Interviewer: What surface does this binder cover?

Designer: It covers two helical stretches and the neighbouring loops on the thioredoxin domain of EUG1, a protein disulfide-isomerase from Saccharomyces cerevisiae. The surface mixes exposed hydrophobic side chains with polar and charged ones. Every structure and binding outcome here is computed, and none is measured.

Interviewer: The target sequence is: TPGSDLLVLTEKKFKSFIESHPLVLVEFFAPWCLHSQILRPHLEEAASILKEHNVPVVQIDCEANSMVCLQQTINTYPTLKIFKNGRIFDGQVYRGVKITDEITQYMIQLYE

The starting design, a 63-residue minibinder, is: GEYVLTEDQREYFEEMLEVYLDKVENGEITLEELEEKLRKYGELGHRAFAEFVIRKFREALAR

Co-folded model of the target and the binder:
């Protein structure tokens, strides 16, 4: 939505974006997936909170960006991955509860 | 359908190939584990693309 702090990335920009930020949360999703749609408002709120901690929250649409999603070996939608220190092949899957408070609390402890 | 990689996709694929082959060679992941992960991506509606990439990995290892 306009004004949302949840960023949209394409595969052309993925590598450079990850390499330029010390900590990034990335959602790999499909627009037709109901679970991805249910996650969206929580992720938008998390993005706004995490912006204050300089932790970008971004989305990648795997229907439009299939190469990066294959590169990242995505096996379910949505998948949340955490990328630290610019290392695009060492992303860790977030396995916690996918709601605002849980996501933000987890990400803030990694930054701090 | 036949997959023809764009130049941008080819660059991504070549980097992926280099990194994952290094991981297989140094024991971080087996080839079987890598192929299984790629097949699981294919099951999300990208089967032909995943099979194309797996074939390219196998061709690279045979060289």

How do they fit together?

Designer: All three binder helices meet around target Met67 and Leu70. The first also reaches target Glu11, Lys15, Gln71 and Phe89, while the second lies along the target loop from Thr73 to Tyr77.

Interviewer: The start is our running best. What happens in the first round, with Leu38→His and Leu44→Met in the binder's second helix?

Designer: Predicted affinity decreases sharply, and neither mutation is kept. Binder Leu38 rests on target Leu70, and binder Leu44 lies along target Ile74 to Tyr77. The variant cannot be placed reliably on the target, so its contacts are unknown. A polar histidine may suit a leucine partner poorly, but the two effects cannot be separated.

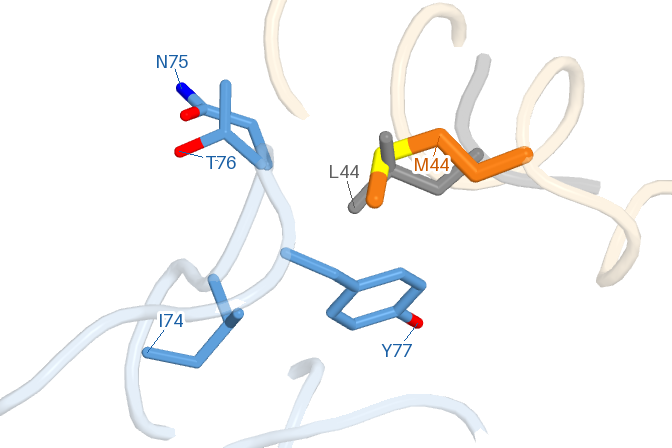
Leu44→Met beside target Ile74, Asn75, Thr76 and Tyr77, with the old side chain gray, the new one orange and target residues blue. The close-ups each come from a single predicted structure, whose polar contacts are dashed; the text goes by what most predictions agree on, which may be fewer bonds.

Interviewer: What about Phe49→Leu, in the third helix?

Designer: It is expected to enhance affinity greatly, and this becomes the running best. Leucine touches the same target residues as phenylalanine: Ser66, Met67 and Leu70. Elsewhere, binder Leu5 gains target Met67, binder Tyr12 trades that methionine for target Phe14 and Lys15, and binder His46 loses a hydrogen bond to target Tyr77. The smaller hydrophobic side chain may let the helices settle more comfortably.

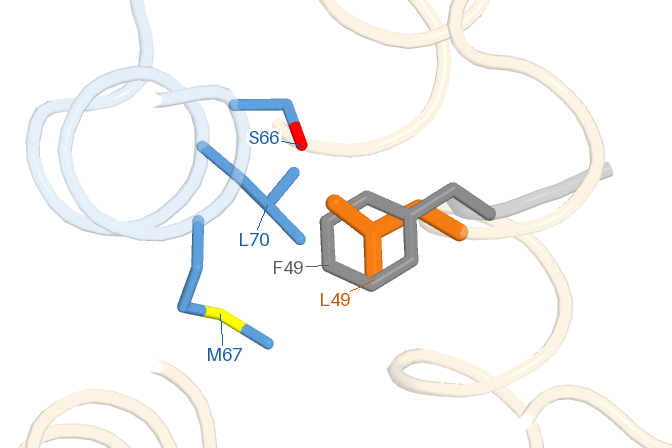
Phe49→Leu beside target Ser66, Met67 and Leu70.

Interviewer: With Leu49 carried forward, how does Leu44→Ser fare?

Designer: The predicted effect is strongly negative, so leucine stays. In the running best it lies against target Ile74, Asn75 and Tyr77, whereas serine only grazes target Glu63 and Tyr77. A short polar side chain probably leaves the loop's hydrophobic surface uncovered.

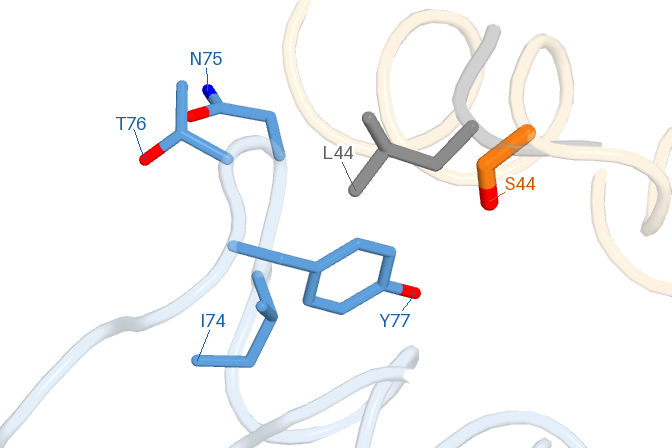
Leu44→Ser along target Ile74, Asn75, Thr76 and Tyr77.

Interviewer: And Tyr3→Glu, in the binder's opening loop, together with Leu49→Tyr?

Designer: That pair is predicted to be highly deleterious and is dropped. Binder Tyr3 has no consistent target partner, while binder Leu49 sits against target Ser66, Met67 and Leu70. No dependable arrangement emerges for the variant. Tyrosine may crowd that central site, though the glutamate could also contribute.

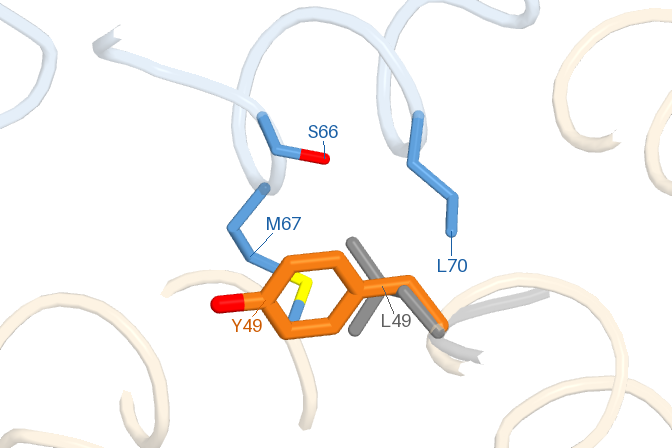
Leu49→Tyr facing target Ser66, Met67 and Leu70.

Interviewer: In the first helix, what does Glu15→Leu do?

Designer: It is expected to reduce affinity substantially, so glutamate remains. The glutamate touches target Lys15 and Phe89 and forms a salt bridge with the lysine. Leucine keeps both neighbours and adds target Ile88, but cannot pair with the charge. Binder Tyr12 also loses its hold on target Gln71. Extra hydrophobic contact seems a poor exchange for a polar tip here.

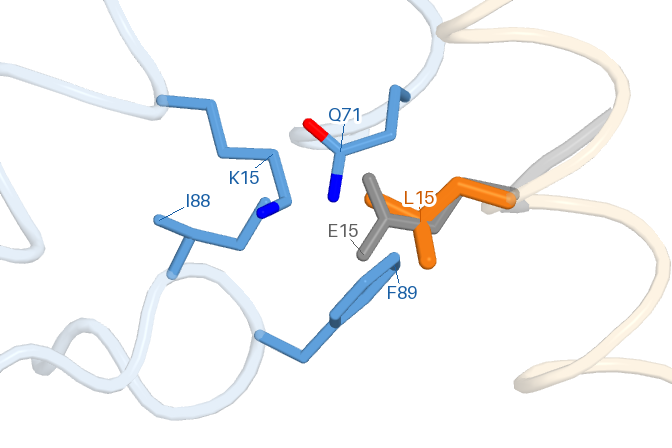
Glu15→Leu among target Lys15, Gln71, Ile88 and Phe89.

Interviewer: What comes of Lys37→Gly, in the second helix?

Designer: Predicted affinity decreases steeply, and lysine is retained. Its side chain leans on target Thr73, which glycine hardly reaches. Binder Lys23 gains a salt bridge to target Asp90, but binder Tyr12 loses contact with target Lys15 and a hydrogen bond to target Gln71. Besides removing packing, the flexible glycine may weaken the helix.

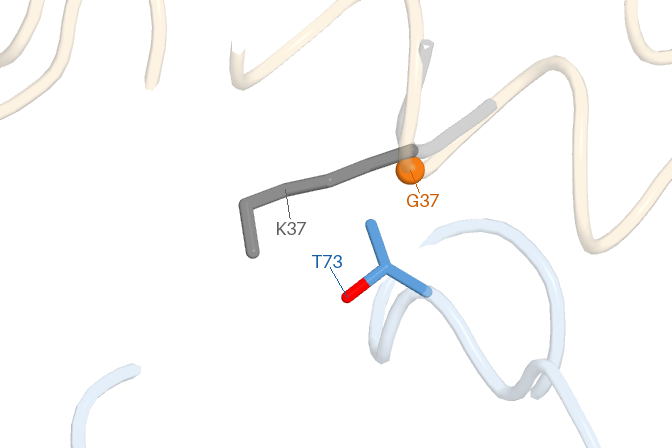
Lys37→Gly next to target Thr73.

Interviewer: One turn along that helix, how does Tyr41→Arg do?

Designer: It is predicted to be very harmful and is left behind. The tyrosine nestles among target Ser66, Cys69, Leu70 and Ile74 and hydrogen-bonds to the serine's backbone. Arginine keeps the other three neighbours and bonds instead to target Tyr77 and the Ile74 backbone, while binder Leu44 loses that isoleucine. The new bonds apparently cannot replace the fit of the ring and its hydroxyl.

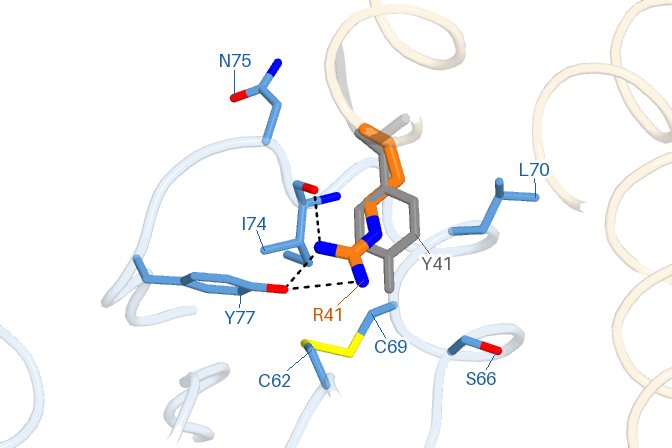
Tyr41→Arg with target Ser66, Cys69, Leu70, Ile74 and Tyr77.

Interviewer: The next round pairs Glu15→Ala with Met16→Phe in the first helix. What is the result?

Designer: A large negative effect is predicted, so neither carries forward. Alanine gives up the salt bridge to target Lys15 and only brushes target Phe89. Phenylalanine keeps the methionine's contacts with target Leu70 and Gln71 but loses Phe89, and binder Tyr20 no longer bonds to the backbone of target Gln71. Lost polarity, added bulk or both could be responsible.

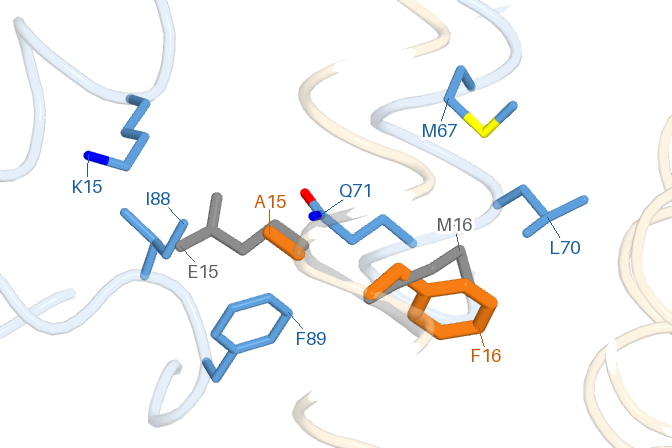
Glu15→Ala and Met16→Phe near target Lys15, Leu70, Gln71 and Phe89.

Interviewer: What about His46→Phe, in the loop between the second and third helices?

Designer: This is expected to reduce affinity markedly, and histidine stays. Both rings touch target Glu63 and Ser66. Phenylalanine adds target Cys62, while binder Met16 loses target Leu70. A ring that cannot hydrogen-bond may suit these polar neighbours less well, although the contacts do not clearly explain so large a change.

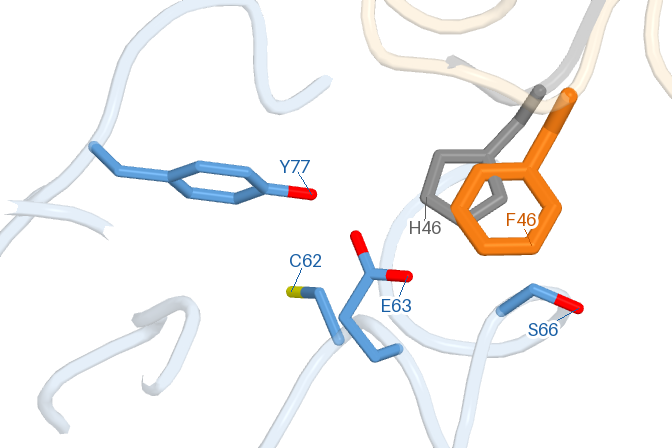
His46→Phe beside target Cys62, Glu63, Ser66 and Tyr77.

Interviewer: How does Tyr41→Trp compare with the running best?

Designer: It is predicted to be strongly deleterious and is set aside. Tyrosine has a defined seat among target Ser66, Cys69, Leu70 and Ile74, but with tryptophan the binder's placement becomes uncertain. Being aromatic seems insufficient: the double ring may be too large, and it lacks the hydroxyl.

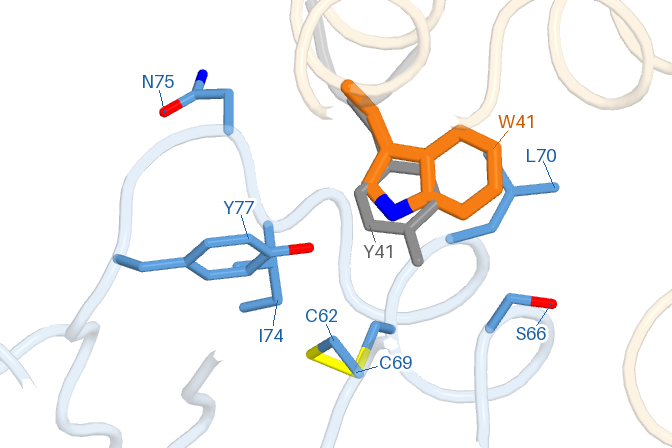
Tyr41→Trp amid target Ser66, Cys69, Leu70 and Ile74.

Interviewer: And Tyr3→Phe combined with Glu15→Gln?

Designer: The combination is predicted to be neutral, leaving the running best unchanged. Neither ring at binder position 3 makes lasting contact with the target. Glutamine still touches target Lys15 and Phe89, and exchanges the salt bridge for a hydrogen bond to target Gln71. Set beside the leucine result, this suggests that a long polar side chain matters more than the charge itself.

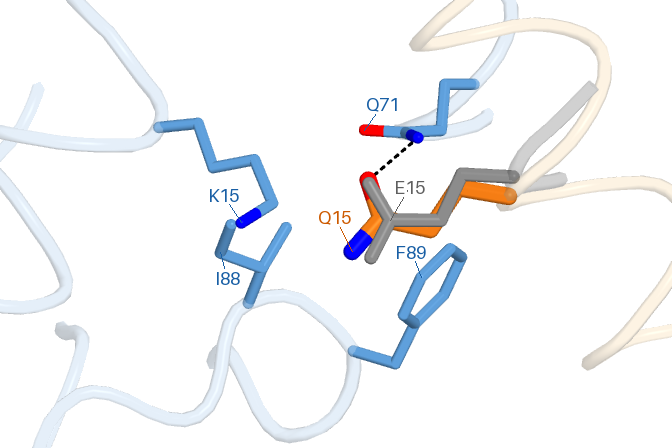
Glu15→Gln with target Lys15, Gln71, Ile88 and Phe89.

Interviewer: What follows from Tyr12→Met, in the first helix?

Designer: It is predicted to be harmless, but offers no clear gain and is not adopted. Tyrosine touches target Glu11, Phe14, Lys15, Val68 and Gln71, hydrogen-bonding to the backbones of Glu11 and Lys15. Methionine touches target Glu11, Met67 and Val68, and the bond from the binder's backbone to target Gln71 survives. The ring thus looks replaceable. Binder Leu5 also loses target Met67, as in many poorer variants, so that loss alone is unlikely to explain their results.

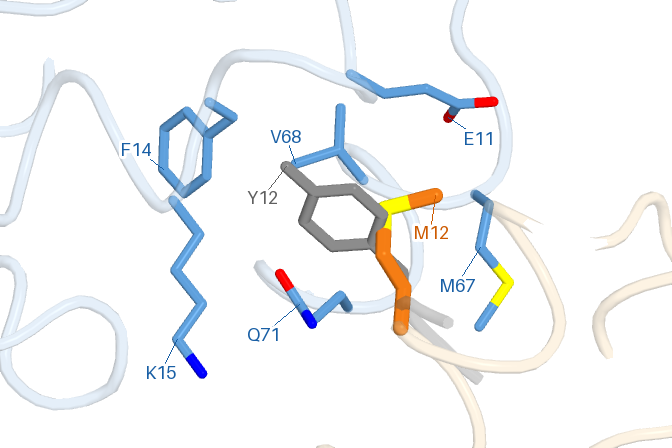
Tyr12→Met among target Glu11, Phe14, Lys15, Met67, Val68 and Gln71.

Interviewer: At the neighbouring position, what does Phe13→Trp do?

Designer: Predicted affinity decreases greatly, so phenylalanine remains. Either ring rests on target Met67, but with tryptophan, binder Leu5 loses that methionine and binder Tyr12 loses target Lys15. The larger ring may nudge the first helix out of position, though these modest contact changes leave the cause uncertain.

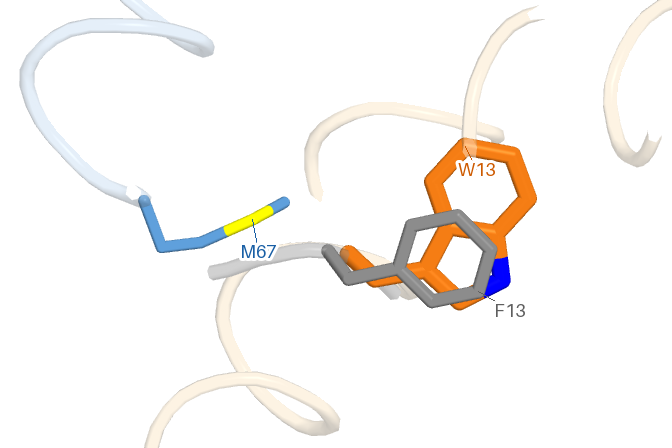
Phe13→Trp against target Met67.

Interviewer: How does the round with Glu15→Ser and Tyr41→Met turn out?

Designer: Together they are predicted to be very harmful, and both are dropped. Serine touches target Phe89 and bonds to target Gln71, but loses target Lys15. Methionine retains target Cys69, Leu70 and Ile74 while losing Ser66 and the hydrogen bond there. Binder Met16 and Leu44 also lose hydrophobic contacts. Both mutated positions are sensitive on their own, so neither can take all the blame.

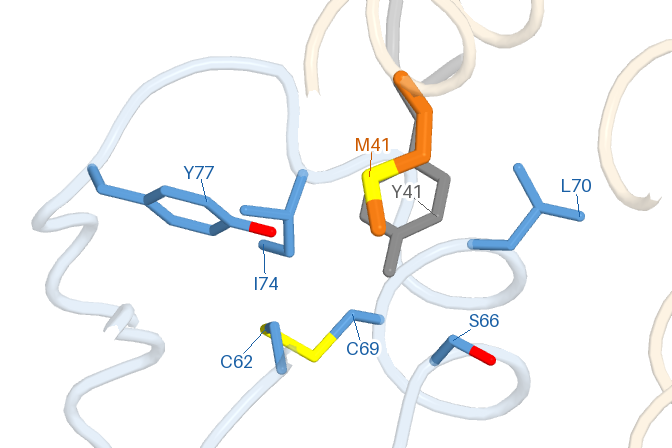
Tyr41→Met near target Ser66, Cys69, Leu70 and Ile74.

Interviewer: What about Leu49→Lys with Val53→Ala, both in the third helix?

Designer: The predicted effect is negative, and the running best stands. Lysine touches target Ser66 and Met67 and hydrogen-bonds to the serine, but gives up target Leu70, which alanine still reaches as valine does. Binder His46 regains its bond to target Tyr77, while binder Tyr12 loses target Phe14 and Lys15. The pair plausibly thins the hydrophobic cover over the centre of the site.

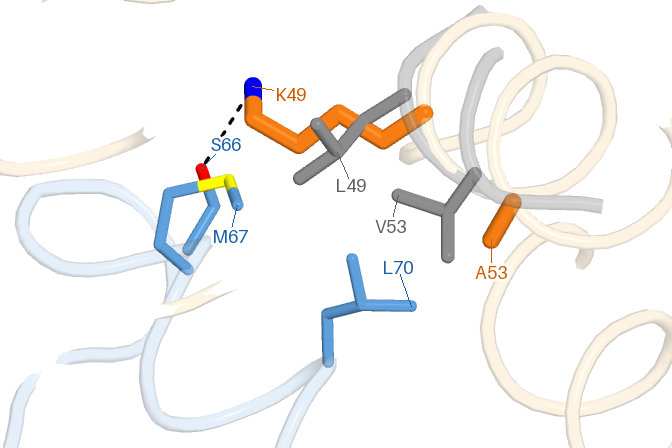
Leu49→Lys and Val53→Ala facing target Ser66, Met67 and Leu70.

Interviewer: And Gln9→Glu with Tyr12→Asn, both in the first helix?

Designer: Predicted affinity increases, and both join the running best. Glutamate keeps the glutamine's contact with target Met67 and adds target Glu11, despite their like charges. Asparagine sheds the tyrosine's packing and its bond to target Lys15, but hydrogen-bonds to both the side chain and backbone of target Glu11, and its own backbone still bonds to target Gln71. Binder Asp8 now touches target Glu11, and binder Tyr41 and His46 gain bonds to target Ser66. These polar contacts may outweigh the repulsion, but neither mutation can be credited alone.

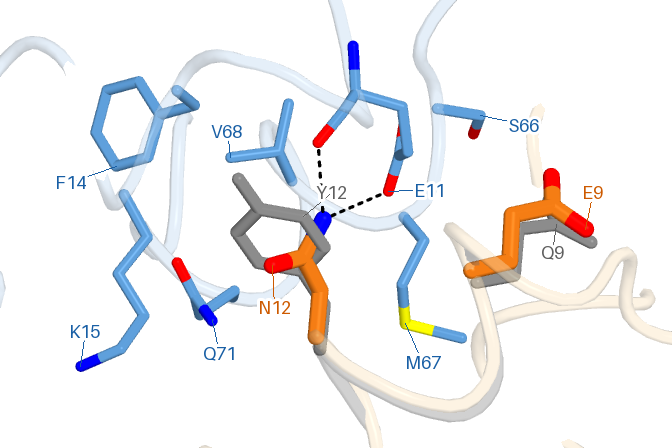
Gln9→Glu and Tyr12→Asn with target Glu11, Lys15, Ser66, Met67 and Gln71.

Interviewer: Which design ranks highest overall?

Designer: The one carrying Phe49→Leu, Gln9→Glu and Tyr12→Asn. Together they are expected to enhance affinity greatly over the start, and the interface is modelled with confidence.

Its sequence is: GEYVLTEDERENFEEMLEVYLDKVENGEITLEELEEKLRKYGELGHRALAEFVIRKFREALAR

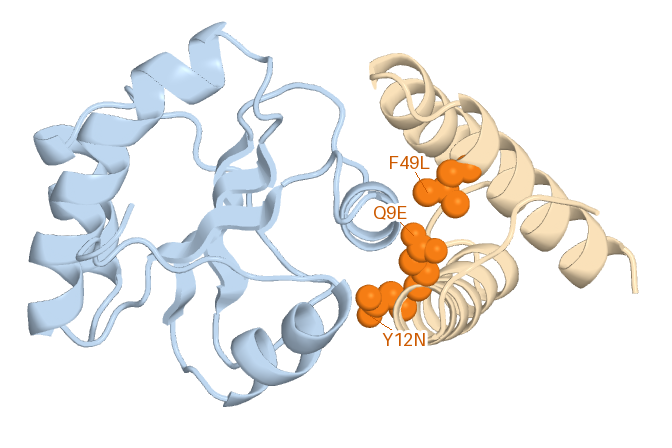
The whole final complex, with the target pale blue, the binder pale orange and the side chains that differ from the start as orange spheres.

Interviewer: So what does this target want from a binder?

Designer: The predictions favor closely fitted hydrophobic cover over target Met67 and Leu70, with leucine at binder position 49 and phenylalanine at 13. Binder Met16, Leu38 and Val53 complete that cover, though none is varied alone. Along the binder's second helix, they favor Lys37 against target Thr73, Tyr41 bonded to target Ser66, and Leu44 on the target loop from Ile74 to Tyr77.

Around that centre, they favor polar side chains on the binder: histidine at 46, and glutamate or perhaps glutamine at 15, facing target Lys15. Binder position 12 is more tolerant, and does best as asparagine alongside glutamate at 9. The predictions argue against larger rings at binder positions 13, 41 and 49, arginine at 41, very small residues at 37 and 44, and purely hydrophobic replacements at 15 and 46.